Interviewer: The target is shikimate kinase from a Planctomycetota bacterium: MADPRANLYLIGYRGSGKTSIAPFLASALGFDWVDTDHQIEASLNEPISSFFARAGEANFRQIESDTIRAVAKSTRQVVSLGGGAVLDPANQAILCNTGKIVWLDCPVEVLVKRLRADQTQGPGRPPLTSLGVVEEIASVLQIREPIYRSLADLIVPTGSSSPEVLASQIARWWIRTVEPPKSQE

The starting design is a 94-residue minibinder: MEERLSERLRRIMERVVDNEPELFEFFRRDSKTMNIETLAKRLDEIEEGLNSLQEKLSRASGVSEAELEKKARIYNRMSAAYEELKELLEERQN

The predicted pose of the binder on its target:
């Protein structure tokens, strides 16, 4: 049964394009846009990294879960979720009961490039960084990728297409599969 | 009535194997840092989610097999998480 009031949830590792794609997608669908990490930071009045260091991961995960539960009470939203949000089965249940899930599948090499670009201050490429960064990202994705794949109603490769192009693709999928036309006449 | 849907659901539940041991290792590691109050709250939330999924699964007439499989897989994860948290809470209270 299609629910025209469903939410569209964006999942994927940090840097996968959720924030860049979401506003274009929300505009295309006429939906509100919500970023749960931004809502958490606004309510805490501090960065998540600062809260994490001060209060610990478990407390952050509880606030994240509370935020998701509150956001899911509204409808017709594009919701950008934190990369670890779906590791909690309670969050998975909320999402699958209140909307459709789109996994933005960003290749590891693209994620690594983004991290290296953030580390450099010069105009040229930085020297070769340690393999530990690449291995760390790959290790996290190895754990998360099966979960993302099991939840996704749509898998969208990212990293080469513009956010606007990707948003259009997702919007067309939503209209076709979640809000199909009842009749041509 | 719901008996035909219950049999379809049972077959799906038997086919959906929870074989993501790394998820439970990751989940258990996070849960070890929770205090008793947080563990108890999480147990209540997971139990509420289990009840919600069970209701939706039992009333899933006309829902695609892929949708049923996804919900069933999440239900199995939540059941396993419930048992892990319950065991952790009991250990912390002793």
């Amino acid at each position: 049964m299609a629910d025209p009031r469903a939410n569209l949830y964006l999942i994927g590792y940090r840097g996968s394009g959720k924030t860049s794609i979401a506003p274009f997608l929300a505009s295309a669908l006429g939906f509100d846009w919500v970023d749960t990490d931004h809502q958490i930071e606004a309510s805490l009045n501090e960065p998540i990294s600062s809260f994490f260091a001060r209060a610990g991961e478990a407390n952050f995960r509880q606030i994240e879960s509370d935020t998701i539960r509150a956001v899911a009470k509204s409808t017709r939203q594009v919701v950008s979720l934190g990369g670890g949000a779906v590791l909690d089965p309670a969050n998975q249940a909320i999402l699958c009961n209140t909307g459709k899930i789109v996994w933005l599948d960003c290749p590891v090499e693209v994620l690594v490039k983004r991290l290296r670009a953030d580390q450099t201050q010069g105009p040229g490429r930085p020297p070769l960084t340690s393999l530990g960064v690449v291995e760390e990202i790959a290790s996290v994705l190895q754990i998360r990728e099966p979960i993302y794949r099991s939840l996704a109603d749509l898998i969208v490769p990212t990293g080469s297409s513009s956010p606007e192009v990707l948003a259009s693709q997702i919007a067309r999928w939503w209209i076709r599969t979640v809000e199909p036309p009842k009749s041509q006449e | 009535m719901e008996e035909r849907l219950s049999e379809r659901l049972r077959r799906i539940m038997e086919r959906v194997v929870d074989n993501e041991p790394e998820l439970f290792e990751f989940f258990r590691r996070d849960s070890k840092t929770m205090n008793i109050e947080t563990l108890a709250k999480r147990l209540d939330e997971i139990e509420e989610g289990l009840n919600s999924l069970q209701e939706k699964l039992s009333r899933a007439s006309g829902v695609s097999e892929a949708e049923l499989e996804k919900k069933a897989r999440i239900y199995n994860r939540m059941s396993a998480a419930y048992e892990e948290l319950k065991e952790l809470l009991e250990e912390r209270q002793n």

What does the site look like?

Designer: It is mostly helical. Target L87, P89, A90, A93, C96, I147 and L151 offer nonpolar surface, accompanied by polar Q62, Q92, N97 and S150 and charged D66, R69, D88, K100 and D153. The binder meets them with helices 2, 3 and 4. Every structure and binding effect here is computed, not measured.

Interviewer: How does the binder fare with D30Y/T38S/K56Q?

Designer: The calculation strongly disfavors this mutant. Originally, binder D30 sits near the like charge of target E57, while T38 grazes target Q62 and K56 rests against target N97. The mutant cannot be placed reliably, so there are no new contacts to explain the result.

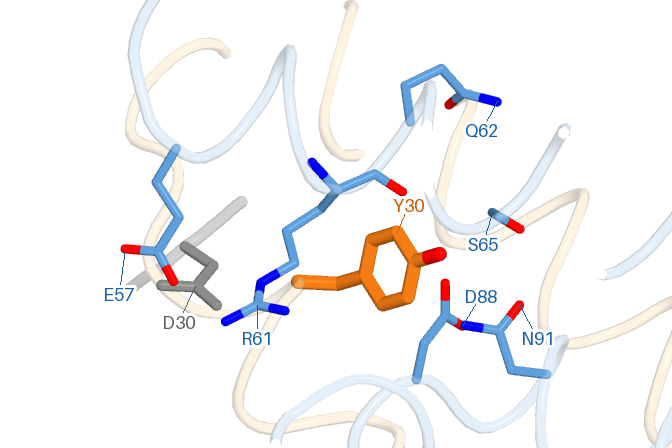
Binder D30Y is laid onto the earlier pose, with the old side chain gray, the new one orange and target residues, including E57, R61 and Q62, blue. These views use one predicted model apiece and draw its polar contacts as dashes; the text follows the consensus of the predictions, so the two can differ.

Interviewer: What about T33K/K41E/K71F?

Designer: It is heavily disfavored, with no dependable binding geometry. In the start, binder T33 brushes target A58, K41 forms a salt bridge with target D66, and K71 hydrogen bonds to the backbone of target C96. K41E could turn attraction into repulsion, though its effect is not isolated.

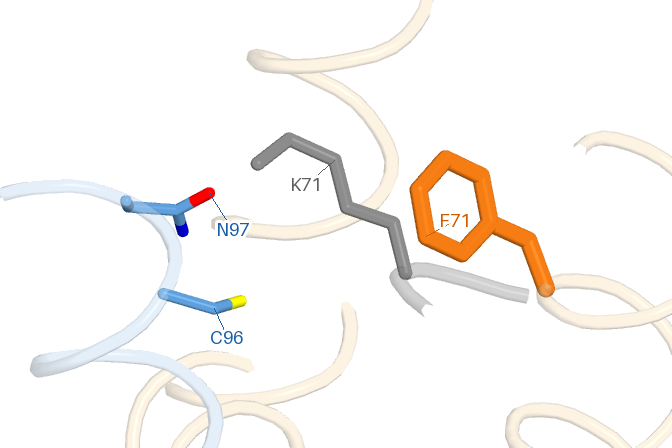
Binder K71F is overlaid on the earlier pose beside target C96 and N97.

Interviewer: And T38A/I74L/R77Q?

Designer: This one is disfavored. On binder helix 4, Q77 loses arginine's packing against target P89 and its hydrogen bonds to target Q92 and S150, perhaps for lack of reach. Binder L74 also gives up target L151, and A38 makes no lasting contact.

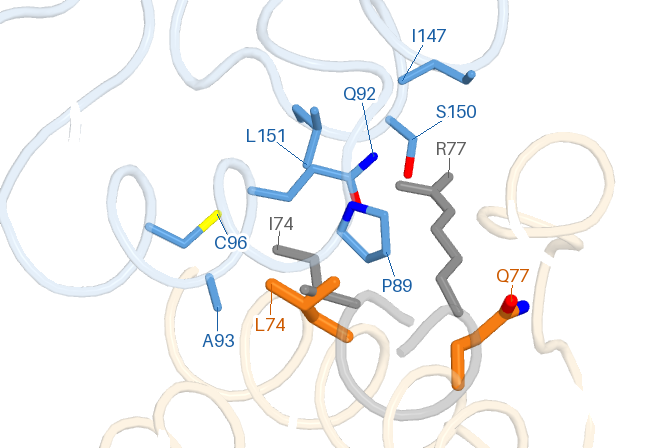
Binder I74L/R77Q appears with target P89, Q92, S150 and L151.

Interviewer: What happens with R42H/E45R on helix 3?

Designer: The calculation disfavors it sharply. The substitutions remove two charge pairs, binder R42 with target D88 and binder E45 with target R69. An arginine facing R69 may be repelled, but no trustworthy pose emerges to show it.

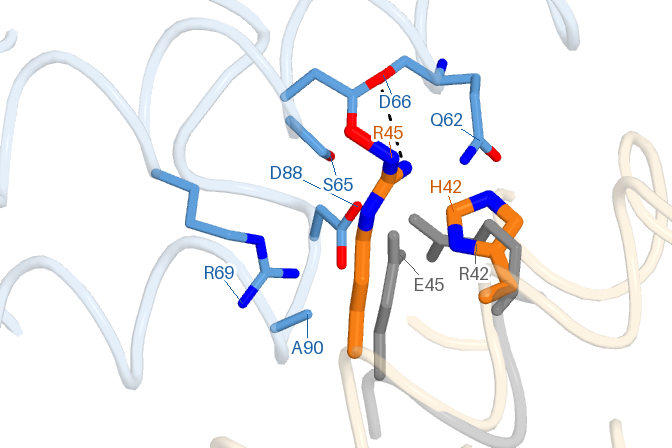
Binder R42H/E45R is shown with target Q62, D66, R69 and D88.

Interviewer: How does K71F/I74V/E84I compare?

Designer: It is favored and becomes the running best. Binder F71 packs against target C96 in place of lysine's backbone hydrogen bond. The smaller V74 keeps target Q92 and A93 but releases C96 and L151, while binder K70 gains packing on C96. Binder I84, like the glutamate before it, has no stable contact. Helix 4 may fit better this way, though no single substitution can take the credit.

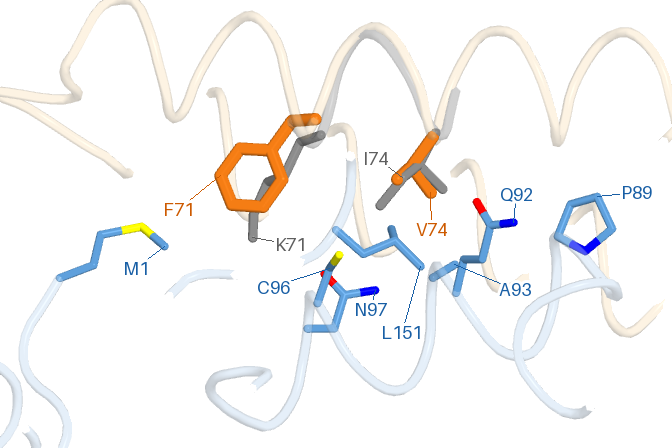
Binder K71F/I74V is drawn beside target Q92, A93, C96 and L151.

Interviewer: From there, what does L23T/F26H/F27D do?

Designer: The calculation disfavors it. On helix 2, binder L23 lies against target L87 and I147, F26 against target E57 and L87, and F27 against target P89. None of the polar replacements holds a contact, which suggests that this patch needs hydrophobic cover.

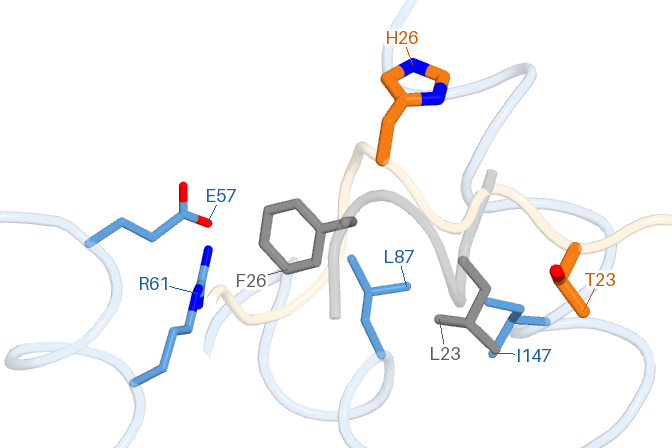
Binder L23T/F26H appears with target E57, L87 and I147.

Interviewer: And E45D/K70R/R77H?

Designer: That mutant is strongly disfavored. Binder D45 still pairs with target R69. Binder R70 keeps the salt bridge to target D153 but loses target C96 and L151, and H77 only skims target Q92 and S150, where arginine makes hydrogen bonds. Length and shape seem to matter alongside charge.

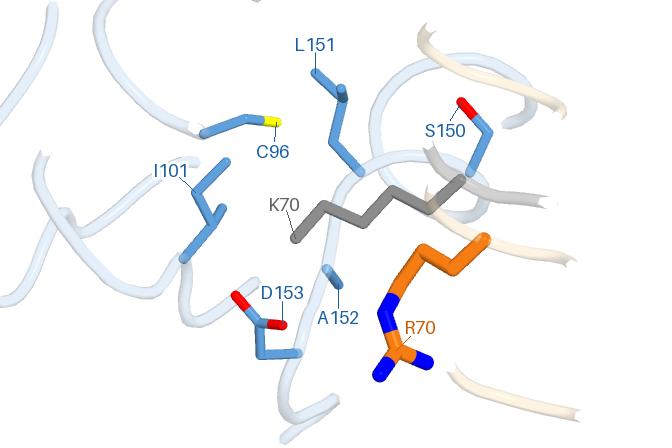
Binder K70R is shown near target C96, L151 and D153.

Interviewer: What comes of T33K/R42K?

Designer: The calculation is essentially indifferent, so the running best stays. Binder K33 rests on target A58, which threonine only brushes. Binder K42 retains the salt bridge to target D88 but drops the packing against target Q62. Small gains and losses may cancel.

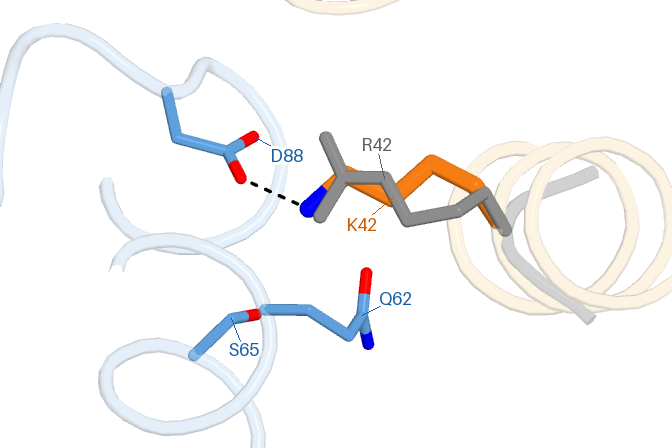
Binder R42K is drawn with target Q62, S65 and D88.

Interviewer: How about I46M/K70E/M78H?

Designer: It is disfavored by a wide margin and has no reliable placement. K70E puts an acid where lysine pairs with target D153, and M78H brings a polar ring to target P89, A90 and A93. Either could be costly, and a contribution from I46M, at the edge of target A90, cannot be excluded.

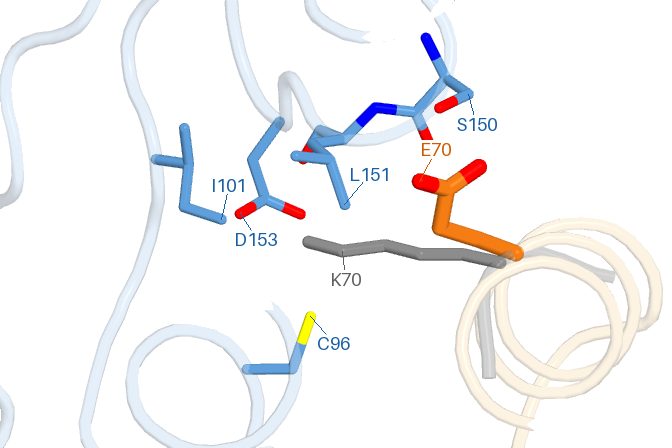
Binder K70E is laid onto the earlier pose near target C96, L151 and D153.

Interviewer: What is the result for F27M/K56R?

Designer: It is neither favored nor disfavored, and is not kept. Binder M27 covers target P89 as phenylalanine does, while R56 reproduces lysine's packing and backbone hydrogen bond at target N97. Both replacements appear to do the same jobs.

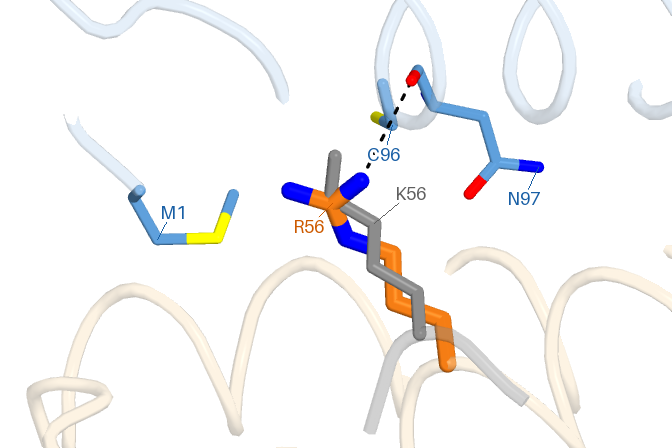
Binder K56R appears beside target C96 and N97.

Interviewer: And F27Y/M78L?

Designer: The calculation favors this pair, and both carry forward. Binder Y27 stays on target P89, while L78 keeps P89 but lets go of target A90 and A93. Elsewhere, binder E48 gains a salt bridge to target R69, and binder F26 and R77 lose some packing. An aromatic ring and a leucine both suit proline's nonpolar surface, but the contacts do not clearly explain the gain.

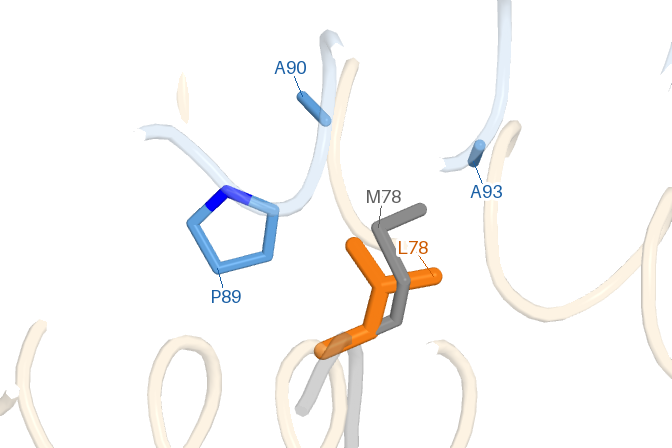
Binder M78L is shown with target P89, A90 and A93.

Interviewer: Where does E45I/G49M/R77I land?

Designer: It is heavily disfavored. Binder M49 adds packing against target A90, A93 and I94. However, I45 loses the salt bridge to target R69 and the hydrogen bond to target Q62, I77 loses those to target Q92 and S150, and binder K41 no longer pairs with target D66. The extra nonpolar contact apparently cannot make up for this.

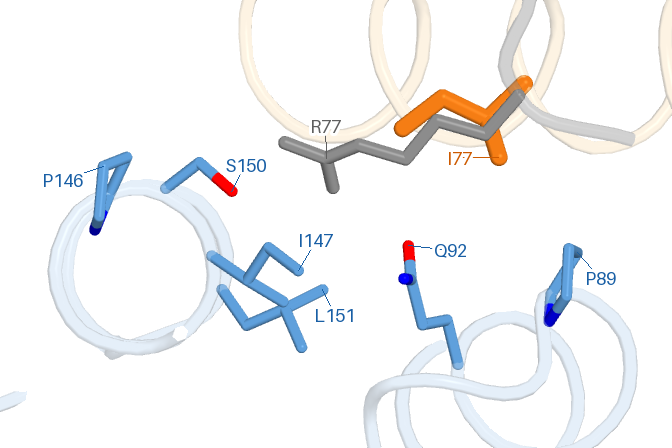
Binder R77I is drawn among target P89, Q92, I147 and S150.

Interviewer: What about A60R/F71W?

Designer: The calculation has no real preference, so neither is retained. Binder position 60 lies in a loop and makes no persistent contact with either side chain. The larger W71 only grazes target C96, where phenylalanine packs, so added bulk seems to offer nothing.

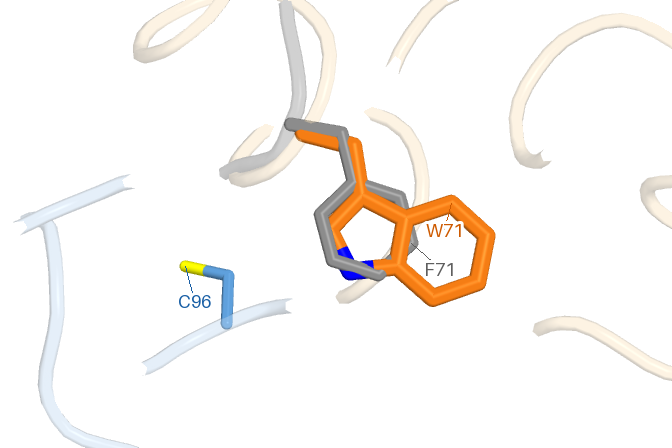
Binder F71W appears next to target C96.

Interviewer: How does Y27I/K56Y/R77F fare?

Designer: It is strongly disfavored, and its position on the target is uncertain. The substitutions replace binder Y27 at target P89, K56 at target N97 and R77 at target Q92 and S150. Phenylalanine cannot supply arginine's hydrogen bonds, a plausible cause that fits the other mutants at position 77.

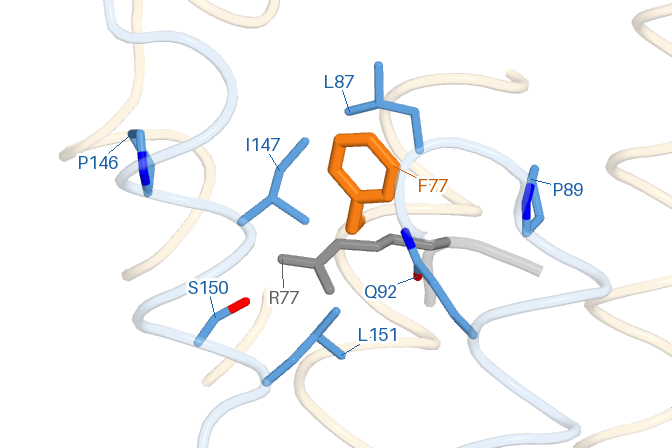
Binder R77F is shown with target P89, Q92, I147 and S150.

Interviewer: And L23M/V74F?

Designer: The calculation disfavors it greatly. Binder M23 keeps target L87 and I147 and adds P89. Binder F74 contacts target C96 and L151 instead of Q92 and A93, and binder R77 comes off target P89. The ring may be too bulky for helix 4 to settle as before, though the two substitutions are not separated.

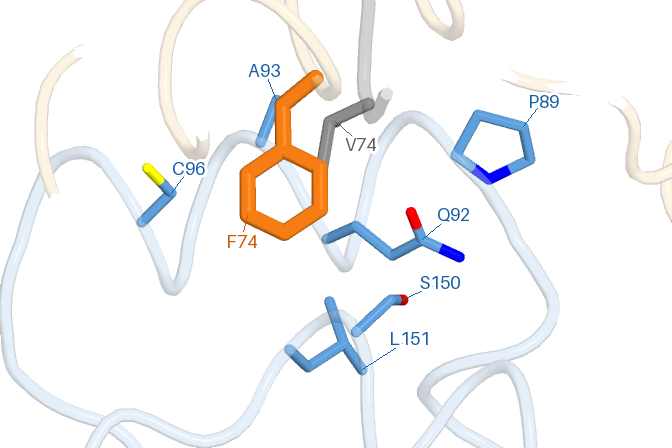
Binder V74F is drawn with target Q92, A93, C96 and L151.

Interviewer: What does R42N/E67R do?

Designer: It comes out about even, leaving the running best unchanged. Binder N42 keeps a hydrogen bond to target Q62 but loses the salt bridge to target D88. Binder R67 pairs with target D153 instead of K100, which is now a nearby like charge. With both charges on the target there, either choice looks like a compromise.

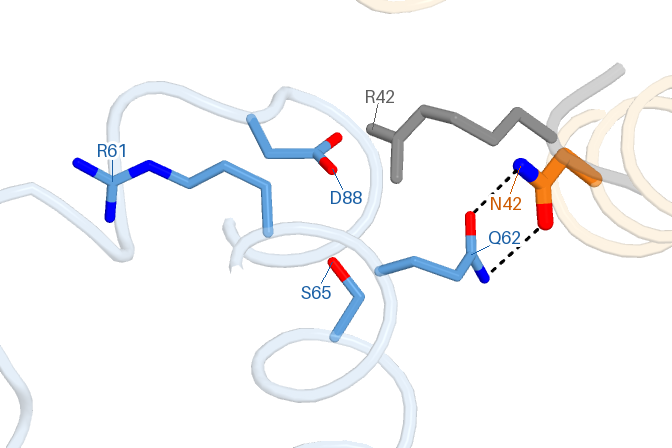
Binder R42N appears with target R61, Q62 and D88.

Interviewer: How about E45Y/L53E/R59N?

Designer: This mutant is favored by the calculation and becomes the running best. On helix 3, Y45 gives up the salt bridge to target R69 but lies against target S65 and R69 and hydrogen bonds to target D66, probably relieving repulsion between two acids. Binder E53 keeps target A93 and adds a hydrogen bond to target N97, while binder position 59 remains without a stable contact. Binder Y27 also gains a hydrogen bond to the backbone of target L87. The credit belongs to the set.

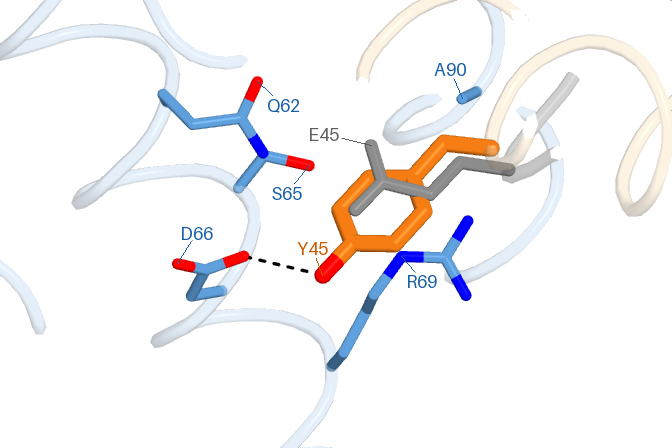
Binder E45Y is shown beside target S65, D66 and R69.

Interviewer: And I46M/S52H/K56R?

Designer: The calculation rates it about level, and it is not adopted. Binder H52 adds packing against target N97 and R56 against target C96, both preserving their hydrogen bonds, while M46 keeps target P89 but loses A90. The added contact brings no clear predicted benefit.

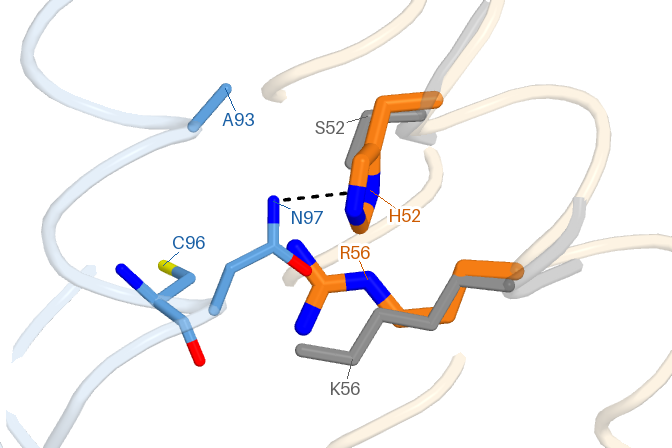
Binder S52H/K56R is drawn with target A93, C96 and N97.

Interviewer: Which design is best overall?

Designer: The one carrying F27Y/E45Y/L53E/R59N/K71F/I74V/M78L/E84I. It is strongly favored over the start, and its interface is predicted with confidence. Its sequence is: MEERLSERLRRIMERVVDNEPELFEFYRRDSKTMNIETLAKRLDYIEEGLNSEQEKLSNASGVSEAELEKFARVYNRLSAAYEILKELLEERQN

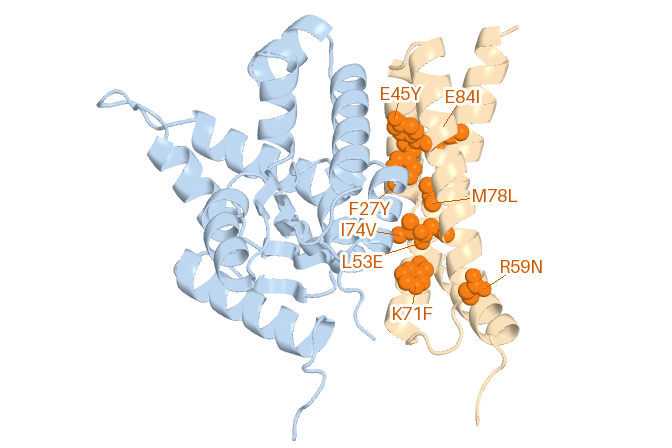
The whole final complex shows the target in pale blue and the binder in pale orange, with side chains that differ from the start as orange spheres.

Interviewer: What does this target want from a binder?

Designer: The predictions favor hydrophobic cover over target L87, P89, A90 and I147, supplied by binder L23, F26, Y27, I46 and L78, with a compact valine at 74 against target Q92 and A93.

They also favor long, basic side chains: binder R77 reaching target Q92 and S150, K70 at target L151 and D153, and K41 at target D66. In the preferred design, binder Y45 spans target D66 and R69, E48 pairs with R69, and binder S52, E53 and K56 hydrogen bond to target N97. Binder positions 60 and 67 seem tolerant, and 42 accepts lysine or asparagine.

The predictions argue against stripping the hydrophobic face from helix 2, placing a large ring at 74, replacing R77, or putting an acid at 41 or 70 or an arginine at 45. Each of these is an inference from substitutions made in combination.